The target was the COX assembly mitochondrial protein from Saccharomycetaceae.

Target sequence: MSEGVERSTDASKHRTRLPLWALSPREEQKARSNLKDYTYEQCHDYVEAMANCAREHGIKVFPACDVQRQKMKDCLLFYQLDDKYLDHQRDLIILQKIEKLESQLNKKKEGSL

Starting binder: QSLPEKFLSMSEEEKEAVVLKYPNAFEALEKGETPEDFKGLPDEEAAEAGFIIQLYAFFNPEEFRELMLKHQ

Backbone model:
Amino acid sequence: MSEGVERSTDASKHRTRLPLWALSPREEQKARSNLKDYTYEQCHDYVEAMANCAREHGIKVFPACDVQRQKMKDCLLFYQLDDKYLDHQRDLIILQKIEKLESQLNKKKEGSL
Amino acid sequence: QSLPEKFLSMSEEEKEAVVLKYPNAFEALEKGETPEDFKGLPDEEAAEAGFIIQLYAFFNPEEFRELMLKHQ
């Protein structure tokens, strides 16, 4: 007895839930978090190079390490600001939702006997 | 503990506290200048704070922008 199923006084269509391909605010936040993890994996070497440069130069980090800083900046911002990488993370979440639904449907089929 | 490992181990609140403690530092660092906000800091502490602020800003550009707007 689902509340959404019983309610149908409708000036528009039967839209009581988000479509499967639409992400909730929580799922959008997860996609953004996953993008940060992916970005770090892709830019790890540049981040480490900047950190090593800073340790090596200590007192003169900003003039001596400007090349490393710029490379780190360019790599991190490339992945964080390019829409296709965020969209890929959104797609992965949608696929996980589909796989989860399929698994639940298979379990219901097995249990109906 | 390396600087990247330290950054990753910090809570979001701890990272934000560093950013807000030195609110003009990022603009200076983008120009390749020593921030006035670091005046009086030992060089090691200034380098650490600069690394944390820059990594936070590049890693979380939208969150950084929102944080700076709230701080004014």

All structures and outcomes here were predicted by computer, and none was tested experimentally.

## Step 1: Positions 3 and 37

With the binder's leucine 3 changed to phenylalanine and aspartate 37 to glutamate, predicted binding strength was higher than at the start. Leu3 had only grazed target Ala51 and Ala54, whereas Phe3 rested against Ala54 and Arg55. Loop position 37 made no lasting contact in either form. The backbones of binder Phe58 and Phe59 also gained hydrogen bonds to target Gln80. Both swaps were carried forward, their separate effects unknown.

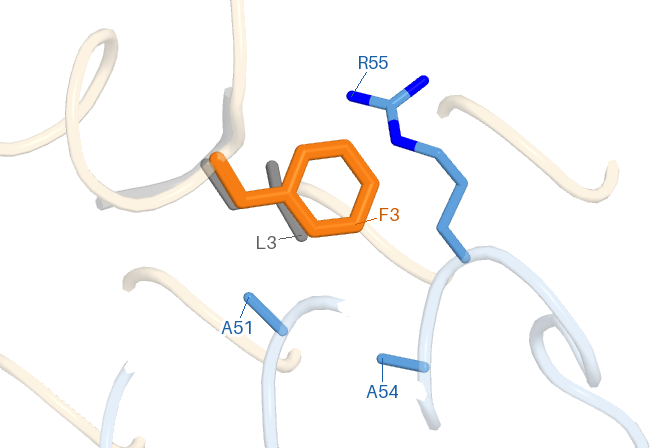
Leucine 3 (gray) to phenylalanine (orange), with target Ala51, Ala54 and Arg55 in blue. Each close-up shows one of several predicted models, with close polar atoms joined by dashes; the text counts only contacts that most of the models share.

## Step 2: Positions 43 and 47

The short version for aspartate 43 to tryptophan with alanine 47 to tyrosine: likely far worse binding than the best design so far. On binder helix 4, Asp43 had leaned on target Ile59, and Ala47 had brushed Ala54, Gly58 and Phe62. The variant could not be placed reliably, perhaps because two large rings crowded this close approach. Both swaps were dropped.

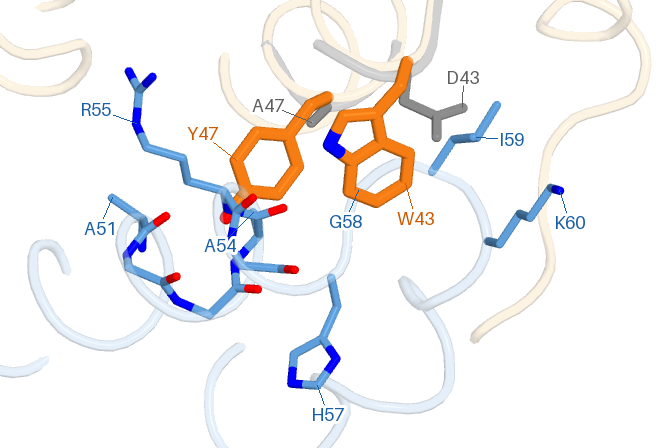
Aspartate 43 to tryptophan and alanine 47 to tyrosine, overlaid on the earlier pose near target Ala54, Gly58 and Ile59.

## Step 3: Positions 30 and 47

Glutamate 30 to glutamine with alanine 47 to arginine was predicted to be strongly affinity-reducing, and was discarded. Binder position 30 traded salt bridges with target Arg69 and Lys73 for a backbone hydrogen bond to Arg69. Arg47 reached target Ala54, Gly58 and Val61, but backbone hydrogen bonds to target Arg55 and Gln80 disappeared elsewhere. A long, positive side chain may have been unwelcome so near Arg55.

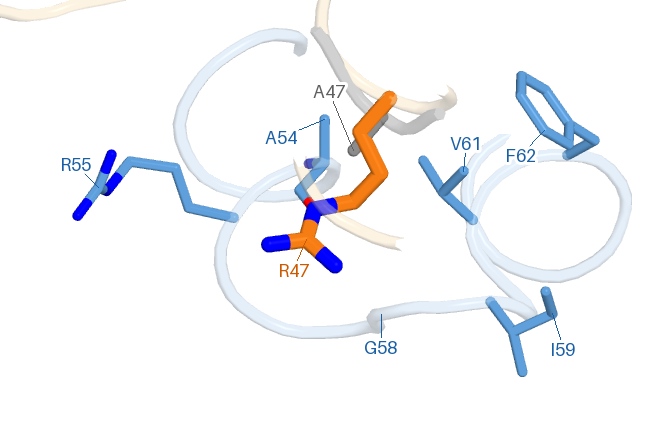
Alanine 47 to arginine, with target Ala54, Arg55, Gly58 and Val61.

## Step 4: Positions 8 and 63

After leucine 8 went to phenylalanine and glutamate 63 to asparagine, modelled recognition of the target was intact. Phe8 lay against target Tyr40 as leucine had. Uncharged Asn63 gave up the salt bridge to target Lys36, and the backbone bonds to Gln80 also went, suggesting that these polar links were dispensable. Neither swap was kept.

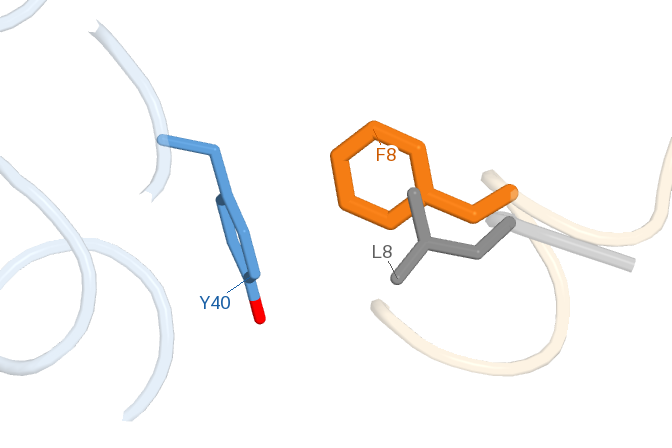
Leucine 8 to phenylalanine, beside target Tyr40.

## Step 5: Positions 4 and 60

For proline 4 to arginine with asparagine 60 to glutamate, computed binding strength fell far below that of the best design so far. Pro4 had nestled against target Val47, Glu48 and Ala51, while Asn60 had hydrogen-bonded to Lys36. No dependable binding arrangement emerged. Arginine may have fitted poorly where a compact ring had sat, but either swap could have been responsible, and both were dropped.

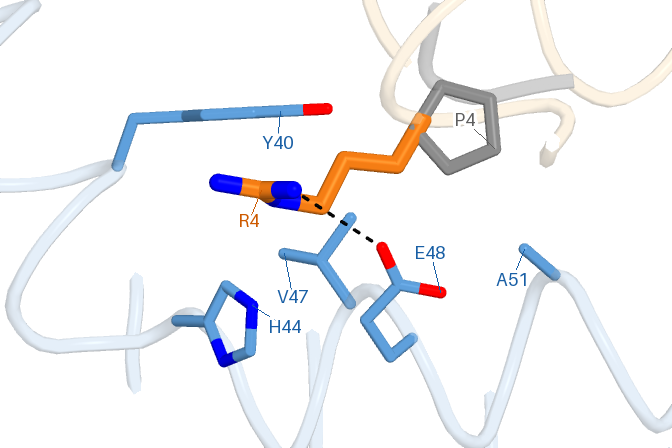
Proline 4 to arginine, with target Val47, Glu48 and Ala51.

## Step 6: Positions 54 and 59

Glutamine 54 to isoleucine with phenylalanine 59 to leucine meant, in short, likely better binding. Ile54 met target Arg69 as glutamine had, and its hydrocarbon side chain may have better suited the nonpolar stem of that arginine. Leu59 stayed against target Lys36 and Thr39 but lost Tyr40 and Leu76, and both backbone bonds to Gln80 vanished. The contacts alone did not explain the gain. This became the best design so far.

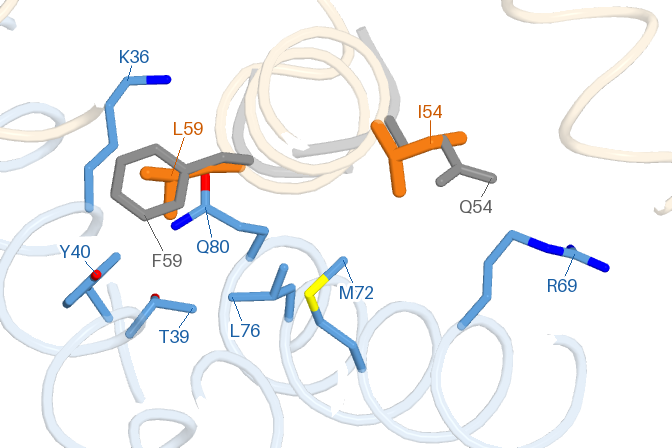
Glutamine 54 to isoleucine and phenylalanine 59 to leucine, with target Lys36, Thr39, Tyr40 and Arg69.

## Step 7: Positions 30 and 59

Glutamate 30 to valine with leucine 59 to methionine was computed to be affinity-neutral. Val30 forfeited the salt bridges to target Arg69 and Lys73, while flexible Met59 touched Lys36, Tyr40 and Leu76. Either the added packing compensated or the bridges mattered little, which cast more suspicion on Arg47 in step 3. The swaps were not retained.

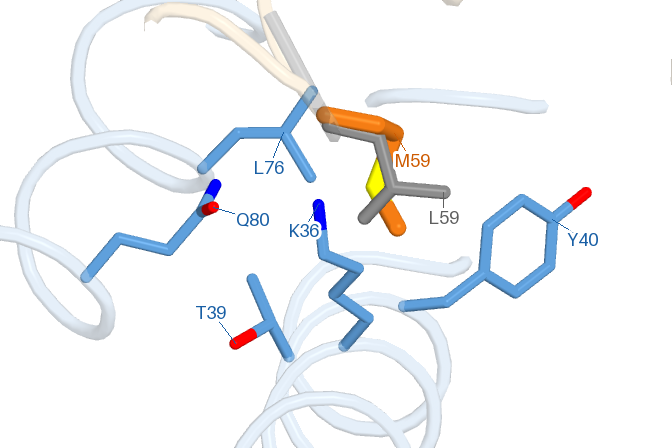
Leucine 59 to methionine, with target Lys36, Tyr40 and Leu76.

## Step 8: Positions 8 and 59

With leucine 8 changed to histidine and leucine 59 to asparagine, predicted recognition held steady. His8 remained against target Tyr40 and added a hydrogen bond to it. Asn59 replaced packing on target Lys36 and Thr39 with a Leu76 contact and hydrogen bonds to Gln80 and the Lys36 backbone. The new bonds may only have repaid the cost of taking polar groups out of water. Both leucines stayed.

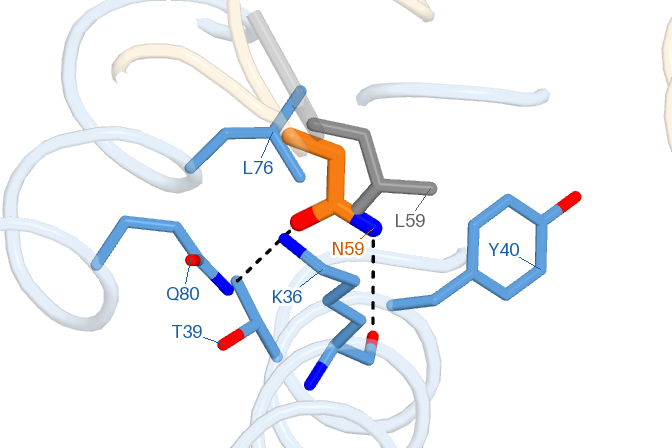
Leucine 59 to asparagine, with target Lys36, Leu76 and Gln80.

## Step 9: Positions 3 and 29

Returning phenylalanine 3 to leucine and changing leucine 29 to alanine raised expected binding strength above the best design so far. Leu3 kept the contact with target Arg55 and exchanged Ala54 for Ala51. Ala29 still touched target Phe62 and gained a backbone hydrogen bond to Arg69. In the following binder loop, Thr34 now hydrogen-bonded to the Phe62 backbone, and Pro35 settled against the same residue. The smaller alanine plausibly let this loop draw closer, though neither swap was tested alone. Both were carried forward.

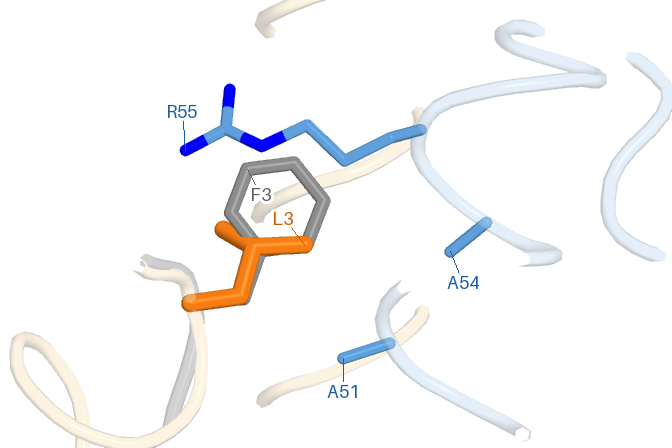
Phenylalanine 3 to leucine, with target Ala51, Ala54 and Arg55.

## Step 10: Positions 51 and 58

The short version for phenylalanine 51 to valine with phenylalanine 58 to tyrosine: likely no change in binding. The smaller Val51 held on to target Met50 but lost Val47 and Ala51. Tyr58 preserved the old ring's contacts, added target Arg69 and Met72, and hydrogen-bonded to Arg69. Gains and losses may have cancelled, and the pair was set aside.

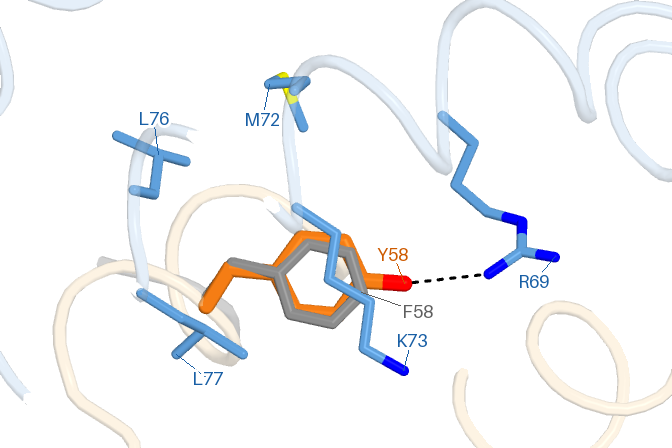
Phenylalanine 58 to tyrosine, with target Arg69, Met72, Lys73 and Leu76.

## Step 11: Positions 8 and 47

Leucine 8 to glycine with alanine 47 to glutamate came out affinity-neutral in the prediction. Lacking a side chain, Gly8 lost target Tyr40. Glu47 extended beyond target Ala54 to Arg55 and Gly58, so this position could hold something larger than alanine, perhaps helped by a negative charge near Arg55. Neither swap was adopted.

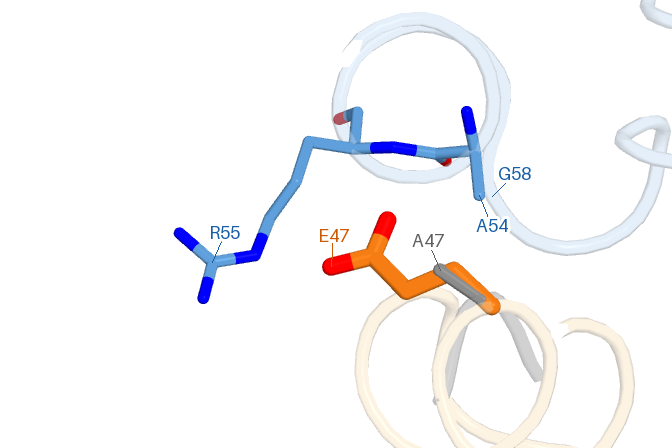
Alanine 47 to glutamate, with target Ala54, Arg55 and Gly58.

## Step 12: Positions 47 and 58

After alanine 47 went to glycine and phenylalanine 58 to tryptophan, computed recognition was about the same. Gly47 merely skimmed target Ala54, where alanine had packed. Trp58 maintained the contacts with target Lys73, Leu76 and Gln80 and also reached Leu77. There was apparently room for a larger ring, but the pair offered no net benefit and was left behind.

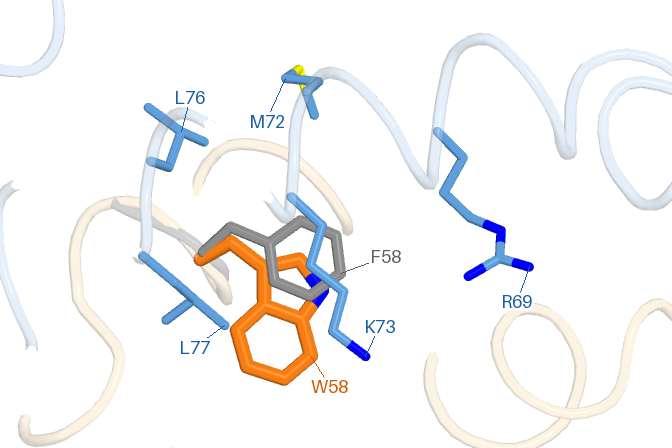
Phenylalanine 58 to tryptophan, with target Lys73, Leu76 and Leu77.

## Step 13: Positions 33 and 63

For glutamate 33 to serine with glutamate 63 to aspartate, predicted binding strength was level with the best design so far. Loop position 33 remained at the fringe, hardly meeting target Phe62 in either form. Asp63, shorter but still negative, preserved the salt bridge to target Lys36. Neither swap was carried forward.

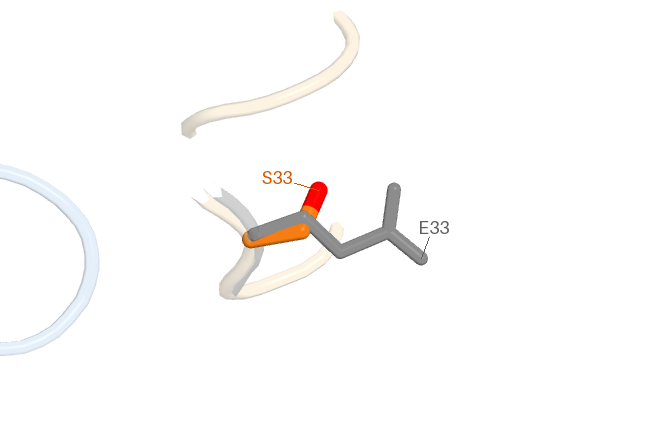
Glutamate 33 to serine, with no target residue near enough to show.

## Step 14: Positions 50 and 54

Glycine 50 to valine with isoleucine 54 to leucine, in brief, likely left binding unchanged. Val50 packed against target Val61 and Phe62, where glycine had made little contact. Leu54 kept target Phe62 and Arg69 but lost Met72. Meanwhile binder Thr34, Pro35 and Phe38 each lost a contact with Phe62, so the new packing may simply have displaced the old. The pair was not kept.

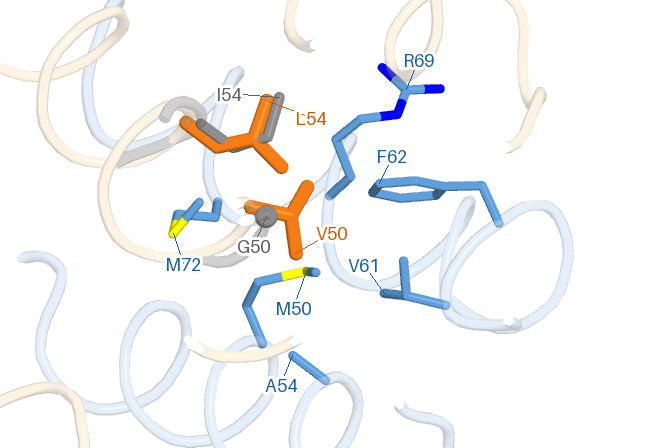
Glycine 50 to valine and isoleucine 54 to leucine, with target Val61, Phe62, Arg69 and Met72.

## Step 15: Positions 32 and 47

Glycine 32 to isoleucine with alanine 47 to glutamate was modelled as severely affinity-reducing, and was rejected. Gly32 had lightly touched target Pro63 and Asp66, and Ala47 had rested on Ala54, but the variant had no trustworthy placement. Because Glu47 had been tolerated in step 11, Ile32 was the likelier cause. The binder loop may have needed glycine's small size or unusual backbone freedom.

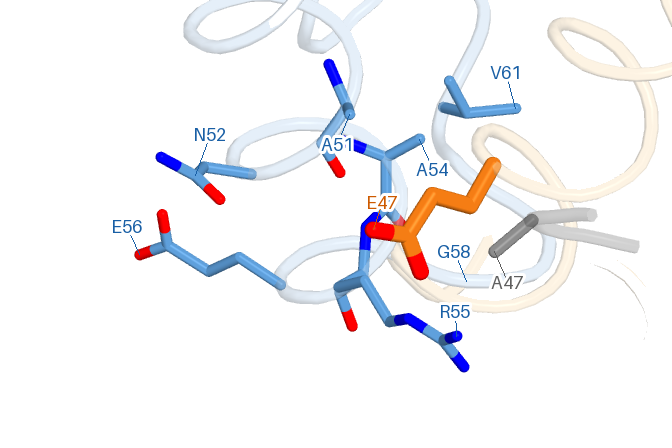
Alanine 47 to glutamate, overlaid on the earlier pose near target Ala54, Arg55 and Gly58.

## Step 16: Positions 54 and 58

With isoleucine 54 changed to tyrosine and phenylalanine 58 to isoleucine, predicted recognition was preserved. Tyr54 kept target Phe62, Arg69 and Met72, adding Lys73 and a hydrogen bond to Arg69. Ile58 gained target Leu77 but lost the backbone bond to Gln80. Binder Phe38 and Leu55 also shed contacts, possibly offsetting the additions. The swaps were not adopted.

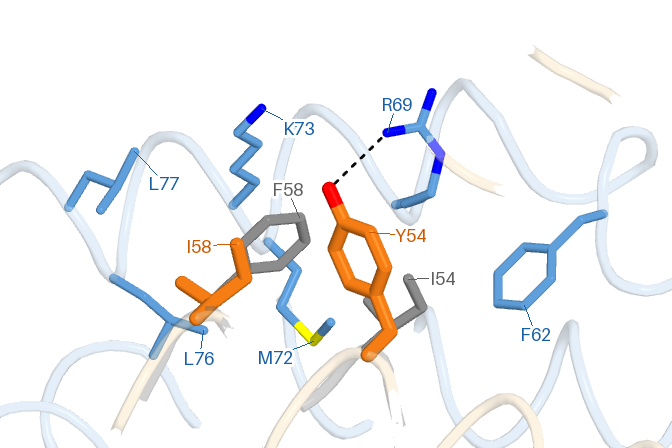
Isoleucine 54 to tyrosine and phenylalanine 58 to isoleucine, with target Phe62, Arg69, Lys73 and Leu76.

## The resulting design

The best design overall came from step 9 and was predicted to bind far better than the start. It differed from the start by Ala29, Glu37, Ile54 and Leu59.

Final binder: QSLPEKFLSMSEEEKEAVVLKYPNAFEAAEKGETPEEFKGLPDEEAAEAGFIIILYAFLNPEEFRELMLKHQ

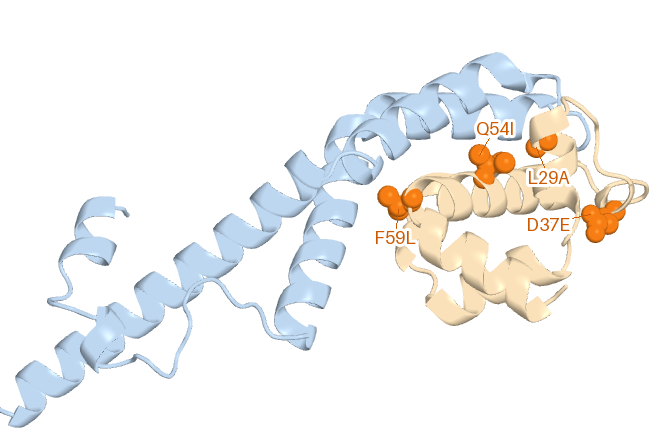
The final complex, with the target pale blue, the binder pale orange and side chains that differ from the start as orange spheres.

The predictions favored a largely nonpolar face on binder helix 4: Phe51 and Leu55 around target Val47, Ile54 against Phe62, Arg69 and Met72, and Phe58 against Lys73 and Leu76. Other aliphatic or aromatic side chains were tolerated at binder positions 51, 54 and 58, while 8 and 59 also accepted polar ones. Around target Phe62, they favored a small residue at binder position 29 and a closely fitting loop bearing Thr34, Pro35 and Phe38. Binder Glu30 and Glu63 complemented the target's positive charges, although neither appeared essential.

Since every swap came paired, the cautions remained inferences. The predictions favored keeping binder Pro4, Gly32, Asp43 and Asn60, and avoiding arginine at position 47 or large rings together at 43 and 47, where the binder ran close to target Ala54, Gly58 and Ile59.